# A nanobody against a RelE/ParE family toxin

The target, a bacterial type II toxin-antitoxin system RelE/ParE family toxin: MRQFRGIARPAKRKLEAVNAASRLEDLMVPPANRLEKLKGDLKNFYSIRINDQWRVIFRWVDGEPHDVRIVDYH

The starting binder, a nanobody (VHH) of 117 residues: QVQLVESGGGLVQAGDSLRLSCAASGRTSSLYFMGWFRQAPGKERERVASILRIIGKTDYADSVKGRFTISRDNAKRTLYLQMNTLKPEDTAVYYCAADSLNGLTYWGQGTQVTVSS

The site on the toxin had two main parts: a helical face carrying A8, A11, K12, L15, E16 and N19, and a strand surface made of W54, R59, E64, P65, H66, R69 and I70. Its loop residues G6, I7, D67 and V68 completed the patch. Numbering is sequential along each chain and follows no antibody scheme.

All the structures and outcomes here were computed, and none was tested at the bench. Each mutant was built on the best design so far, the current lead, and compared with it.

## The CDR loops

The first mutant combined Y32T in CDR1 with D59V in CDR2. Neither old residue had assignable contacts, because the starting design could not be placed reliably on the toxin. Next to that design, the variant was predicted to bind worse. It had no reliable placement either, so the structure could not say whether losing the ring or the charge mattered.

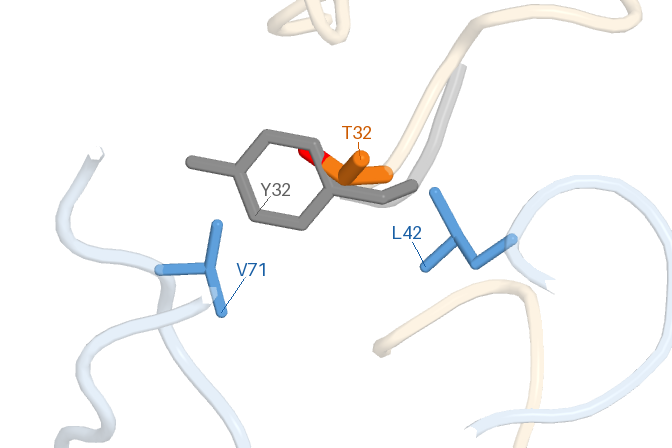
Y32T near target L42 and V71, with the old binder laid onto the new pose, the old side chain gray, the new one orange and target residues blue. Throughout, dashed lines are the polar contacts of just the one model drawn; some don't hold up in repeat predictions, and the text doesn't count them.

S29H put an imidazole in place of a small CDR1 hydroxyl, again with no known partner. Where this mutation was made, predicted affinity was roughly preserved. The binding mode stayed uncertain, and the starting design remained the current lead.

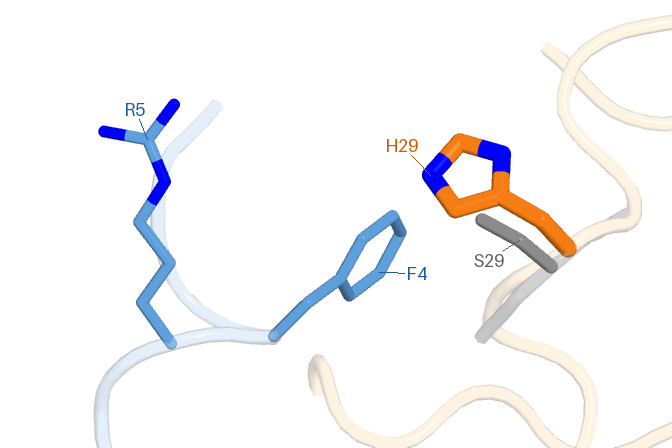
S29H, with target F4 and R5.

Y32D in CDR1 came with N102S and T105D in CDR3, all at positions whose contacts were undefined. Against the target, the trio made for a worse binder in the prediction. It added negative charge and removed an aromatic ring, but there was no trustworthy complex to explain the loss.

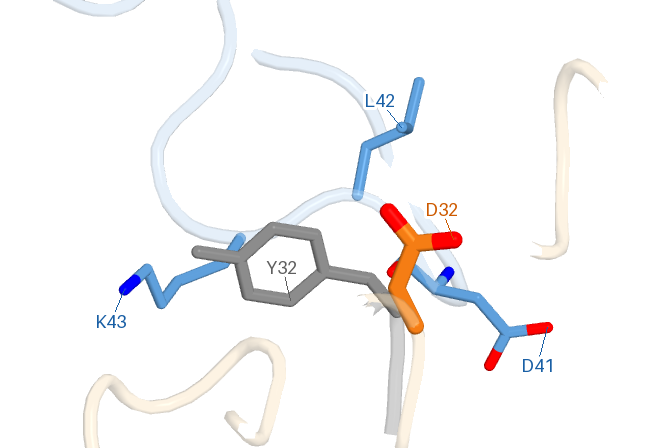
Y32D near target D41, L42 and K43, with the old binder laid onto the new pose.

## CDR2 and its neighbours

I54L moved the branch point of a CDR2 side chain that had no established partner. The variant looked like a better binder in the model and became the current lead. A defined complex emerged, with binder L54 resting against K12 and L15 of the target helix. Leucine plausibly suited the nonpolar surface offered by another leucine and the stem of a lysine.

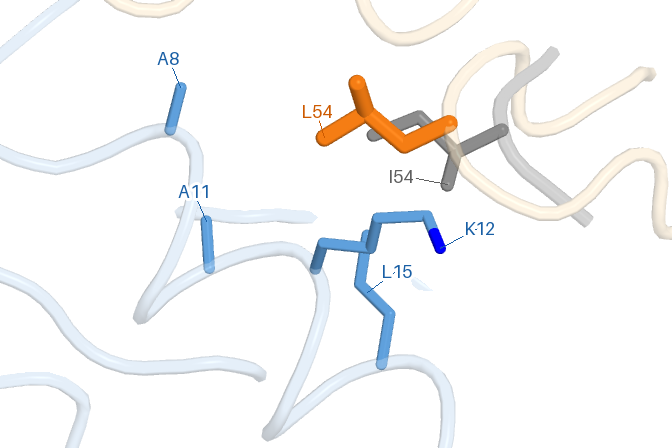
I54L, with target A8, A11, K12 and L15.

S29D, Y32I and L54P were made together. Binder S29 had grazed target F4, Y32 had lain against target I70 and hydrogen-bonded to its backbone, and L54 had covered target K12 and L15. The computed effect on binding was strongly unfavorable, and the defined complex was lost. Isoleucine lacks tyrosine's hydroxyl and proline may have distorted CDR2, though the blame could not be divided.

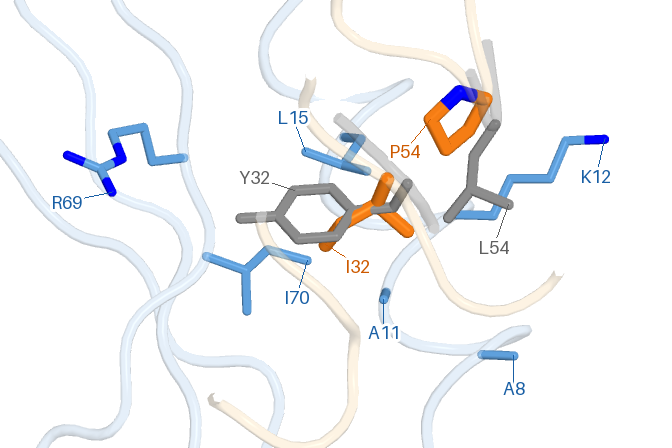
L54P and Y32I, with target K12, L15, R69 and I70.

The next mutant carried S29I, D59Y and D99E. Binder S29 had only brushed target F4, while D99 formed a salt bridge with target R69. Binder D59 had hydrogen-bonded to target H66 and the backbone of target D67, despite the latter's matching charge. The mutant was expected to bind far less avidly than the current lead. It found no dependable orientation, perhaps because those polar contacts needed the short reach of aspartate.

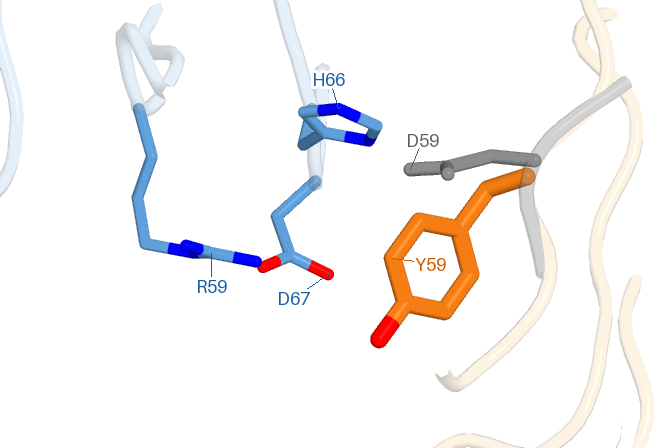
D59Y laid onto the earlier pose, with target R59, H66 and D67.

L52N was paired with L54I, a return to the original isoleucine. Binder L52 had leaned on target V68, and L54 on target K12 and L15. Next to the current lead, this variant was predicted to bind far better, and both mutations were carried forward.

Binder N52 now hydrogen-bonded to the backbone of target V68, I54 met target L15 and E16, and the nanobody shifted. Binder Y32 gained target L15, I55 moved from target E16 to V68, K57 moved from target N19 to E64, and S30 left target F4. The new lead differed from the start only by L52N, which pointed to the asparagine as the source of the net gain. Its amide probably satisfied an exposed backbone group that leucine could only cover.

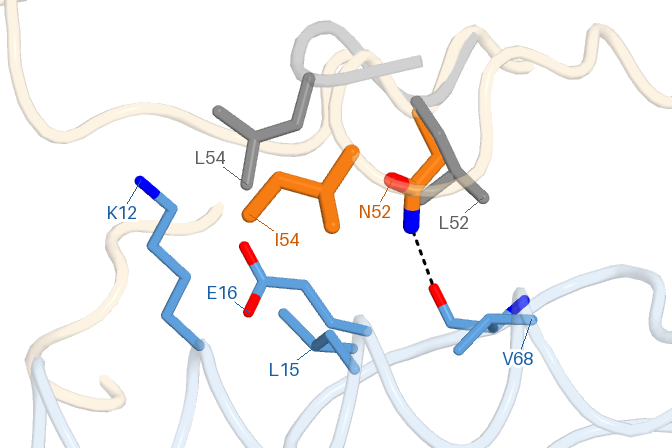
L54I and L52N near target K12, L15, E16 and V68, with the old binder laid onto the new pose.

## Across the helix and the strand surface

I55N and L101Y changed two aliphatic residues. Binder I55 had touched target N19 and V68, and L101 in CDR3 had sat against target A8 and K12. Where both were made, predicted affinity fell steeply, and the docking became uncertain. Asparagine may have given up useful nonpolar contact, or tyrosine may have been too large to fit against the helix.

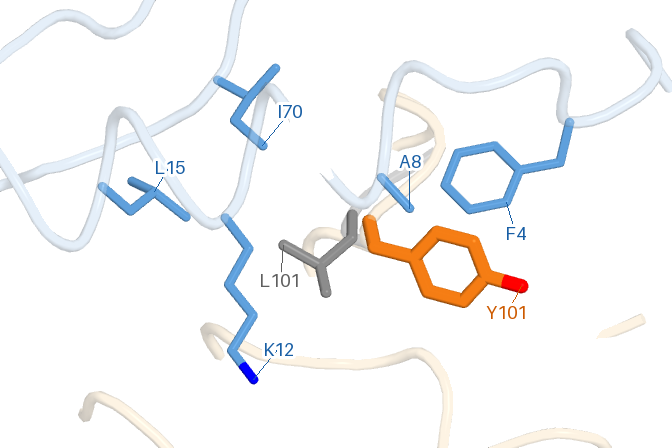
L101Y laid onto the earlier pose, with target A8, K12 and L15.

F33D replaced a CDR1 ring that had lain against target R69. This single mutation made for a much worse binder in the model, with no settled position on the toxin. An aspartate near an arginine might seem attractive, but the likely need here was a broad, flat surface against the arginine, which already had binder D99 as a charge partner.

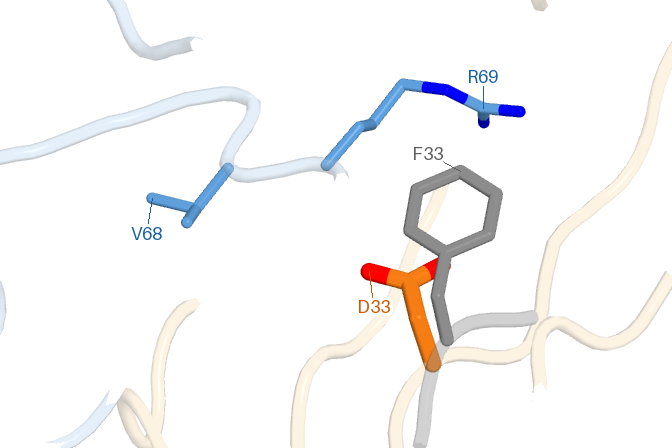
F33D, with target V68 and R69.

K57H, D59Y and G103D followed. Binder K57 had contacted target H66 and formed a salt bridge with target E64, D59 had bonded to target H66 and the D67 backbone, and G103 had skimmed target I7, W54 and I70. In the prediction, the variant looked like a far worse binder than the current lead. No reliable complex remained. Disrupting the polar contacts of CDR2 could account for that, as could putting a charge beside nonpolar target residues.

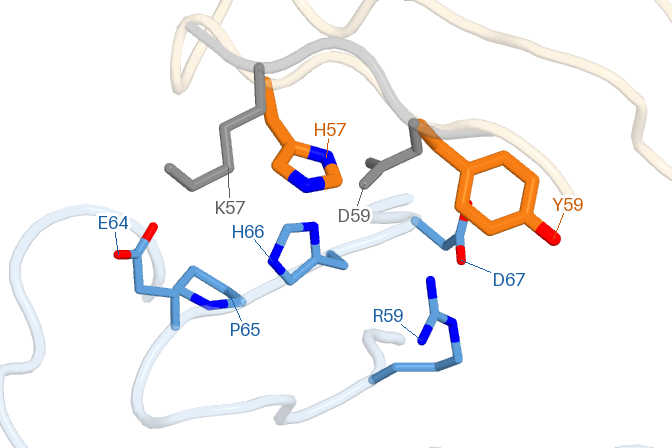
D59Y and K57H laid onto the earlier pose, with target E64, H66 and D67.

D99S, L101I and L104R all lay in CDR3. Binder D99 had paired with target R69 and L101 had rested on target A8 and K12, whereas L104 had no consistent partner. The modelled effect on binding was heavily unfavorable, and the nanobody could no longer be placed with confidence. Serine cannot keep the salt bridge, which made it a natural suspect, but it was never tested alone.

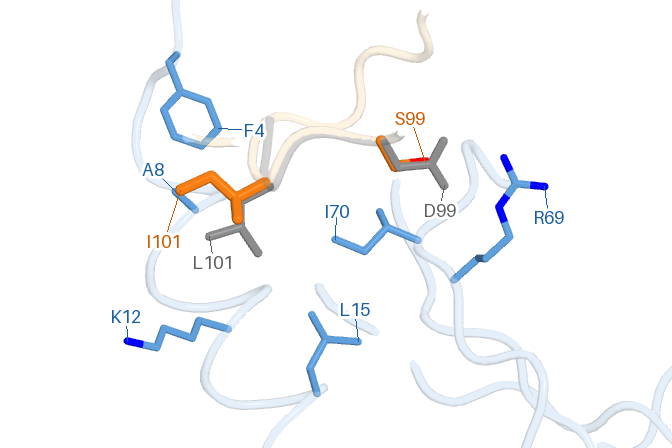
L101I and D99S laid onto the earlier pose, with target A8, K12 and R69.

## The rim and the central contacts

N102L altered a CDR3 residue in light contact with target I7, A8 and W54. The mutant was expected to bind less avidly than the current lead. The leucine did settle against target F4 and A8, so added nonpolar contact was not enough. A polar amide was probably more useful beside the backbone where the target's loop enters its helix.

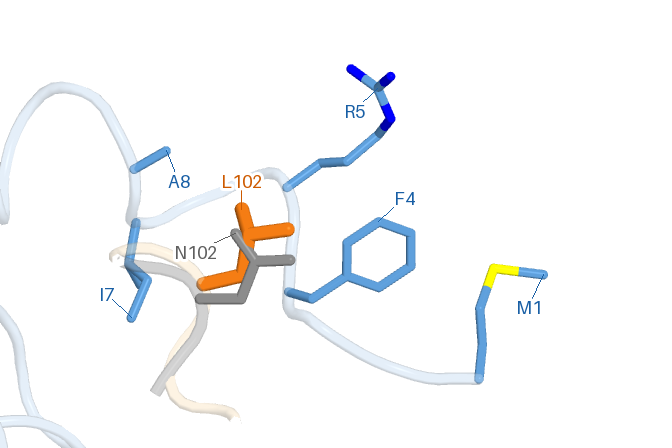
N102L, with target F4, I7 and A8.

S30N lengthened a CDR1 residue that had no persistent contact with the toxin. Next to the current lead, the variant was predicted to bind better, and it took over as lead. The new asparagine only grazed target A8, too little to explain the gain.

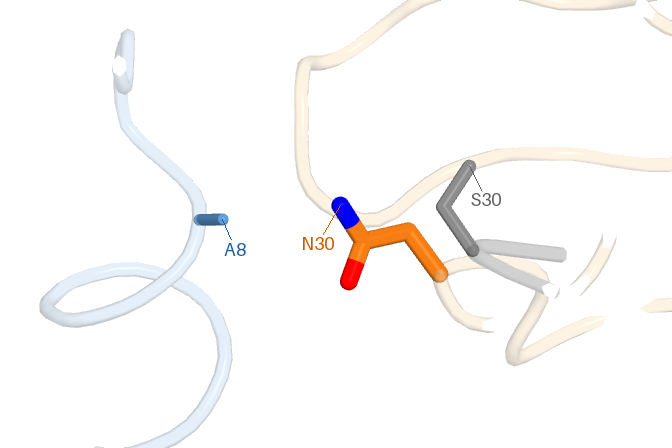
S30N, with target A8.

F33V, D99S and L101R came next. Binder F33 and D99 had both engaged target R69, while L101 lay against target A8, A11 and K12. With these mutations, computed affinity dropped sharply and no clear binding mode survived. The target arginine stood to lose both its ring and its counter-charge, and binder R101 would have brought a positive charge near target K12. Any of these could have contributed.

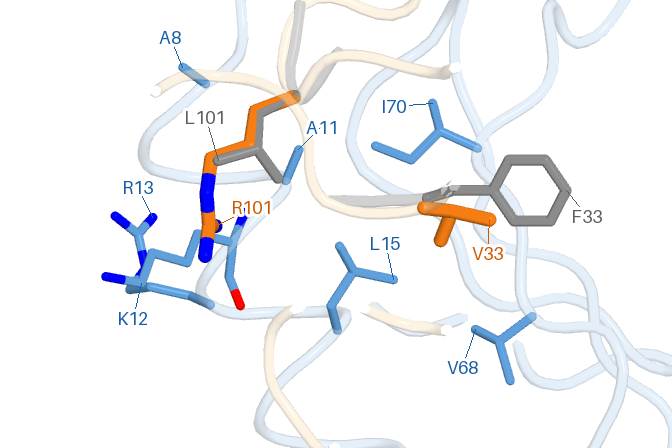
L101R and F33V laid onto the earlier pose, with target A8, A11, K12 and V68.

D99G, S100W and L101I rewrote a continuous stretch of CDR3. Binder D99 had held target R69, S100 had brushed target I70, and L101 had covered target A8, A11 and K12. Against the target, the set made for a far poorer predicted binder, whose placement was unresolved. A lost salt bridge, a bulky indole and altered branching against the helix were all plausible causes.

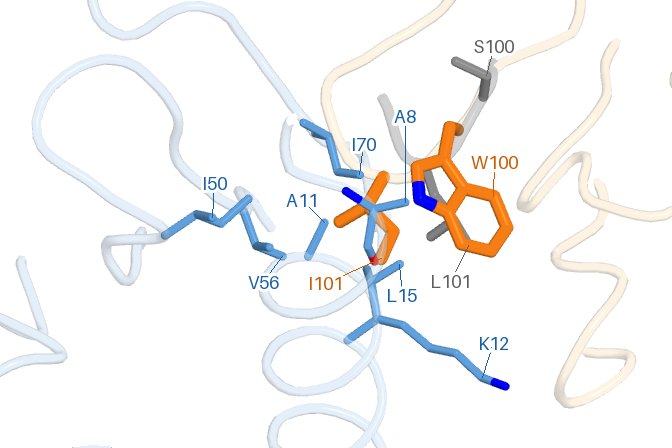
L101I and S100W laid onto the earlier pose, with target A8, A11, K12 and I70.

N52Y and I55L were combined with D99E. Binder N52 had bonded to the backbone of target V68, I55 had touched target V18, N19 and V68, and D99 had paired with target R69. The variant looked like a much weaker binder in the model and lacked a convincing pose. Losing the N52 amide was a likely cause, given its earlier effect, although the two conservative mutations could not be cleared.

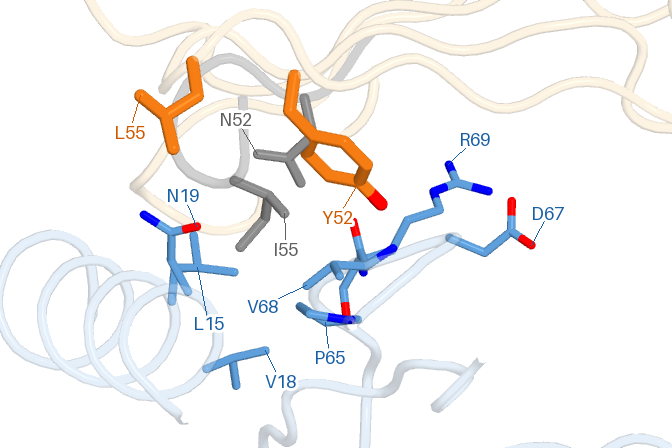
I55L and N52Y laid onto the earlier pose, with target V18, N19 and V68.

R53W and I55V were combined with S100N. Binder R53 had no lasting partner, I55 had touched target V18, N19 and V68, and S100 had skimmed target I70. The predicted effect on binding was favorable, and all three mutations entered the current lead. Binder W53 still made no steady contact, V55 kept only target V68, and N100 remained at the fringe of target I70. These contacts did not explain the improvement, and no single mutation could be credited.

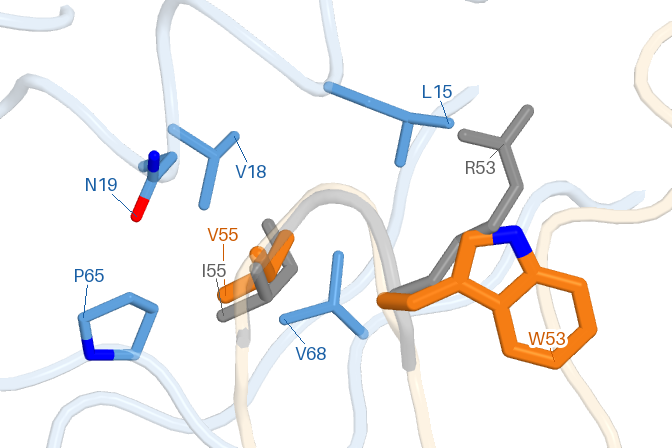
I55V and R53W, with target V18, N19 and V68.

## Around the CDR1 aromatics

Y32E and G103K introduced opposite charges. Binder Y32 had spanned target L15, R69 and I70 and hydrogen-bonded to the I70 backbone, while G103 lay just within reach of target I7, W54 and I70. The mutant was expected to bind much less avidly than the current lead, and its position on the toxin was indeterminate. Both charges would have faced a largely nonpolar patch, probably with little compensation for shedding water.

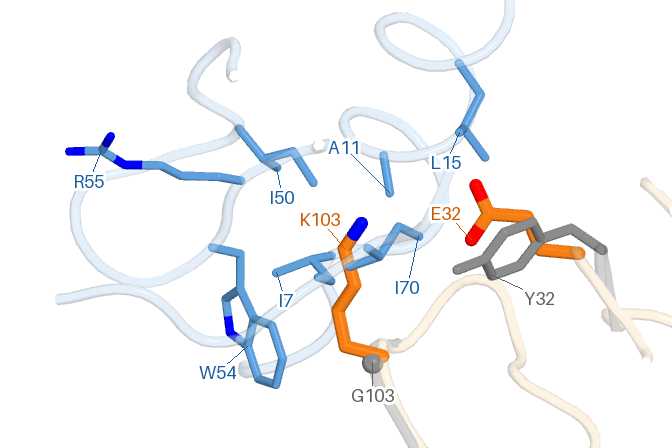
Y32E and G103K laid onto the earlier pose, with target I7, L15, W54 and I70.

F33W enlarged the ring that rested on target R69. Next to the current lead, the variant was predicted to bind about equally well, so phenylalanine stayed. Tryptophan kept the arginine contact, and a close approach of like charges between binder R47 and target R59 disappeared without evident benefit. Taken with F33D, this suggested that the position needed an aromatic face but tolerated a larger one.

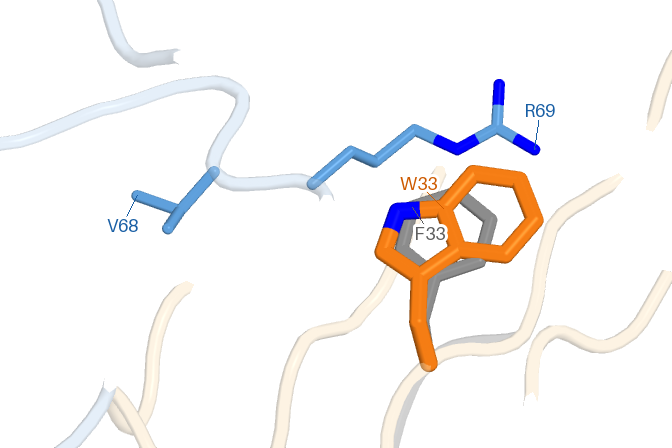
F33W, with target V68 and R69.

## The whole interface

The best design carried S30N, L52N, R53W, I55V and S100N. It had a confidently modelled interface and was predicted to bind far better than the start.

Its sequence: QVQLVESGGGLVQAGDSLRLSCAASGRTSNLYFMGWFRQAPGKERERVASINWIVGKTDYADSVKGRFTISRDNAKRTLYLQMNTLKPEDTAVYYCAADNLNGLTYWGQGTQVTVSS

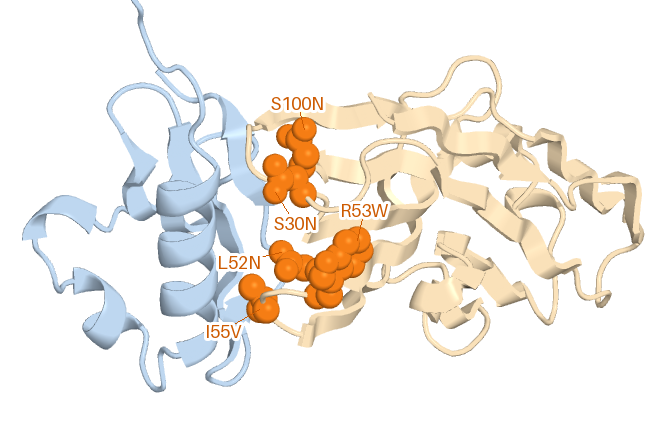
The final complex, with the target pale blue, the binder pale orange and side chains that differ from the start as orange spheres.

The predictions favored a binder that hydrogen-bonded to the toxin's exposed backbone. Binder N52 reached target V68, Y32 reached target I70, D59 reached target D67 as well as H66, and in the final complex N102 reached the backbone of target I7 and A8. The cleanest evidence was at binder positions 52 and 102, where asparagine outperformed leucine.

Target R69 was best served by an aromatic ring at binder position 33 together with aspartate at 99, although that aspartate was only ever changed alongside other residues. Further salt bridges joined binder K57 to target E64 and framework R47 to target D67. Nonpolar contact came from the ring of Y32 and from modest aliphatic side chains: I54 on target L15 and E16, V55 on target V68, and L101 on target A8 and K12. The predictions also favored binder N30, and W53, V55 and N100 as a set, for reasons the contacts left open.

They argued against an acid at binder position 33 and leucine at 52 or 102. Less directly, since the mutations came in groups, they argued against removing Y32, replacing either D59 or D99, putting bulk or charge at 101, and adding a charge at 103.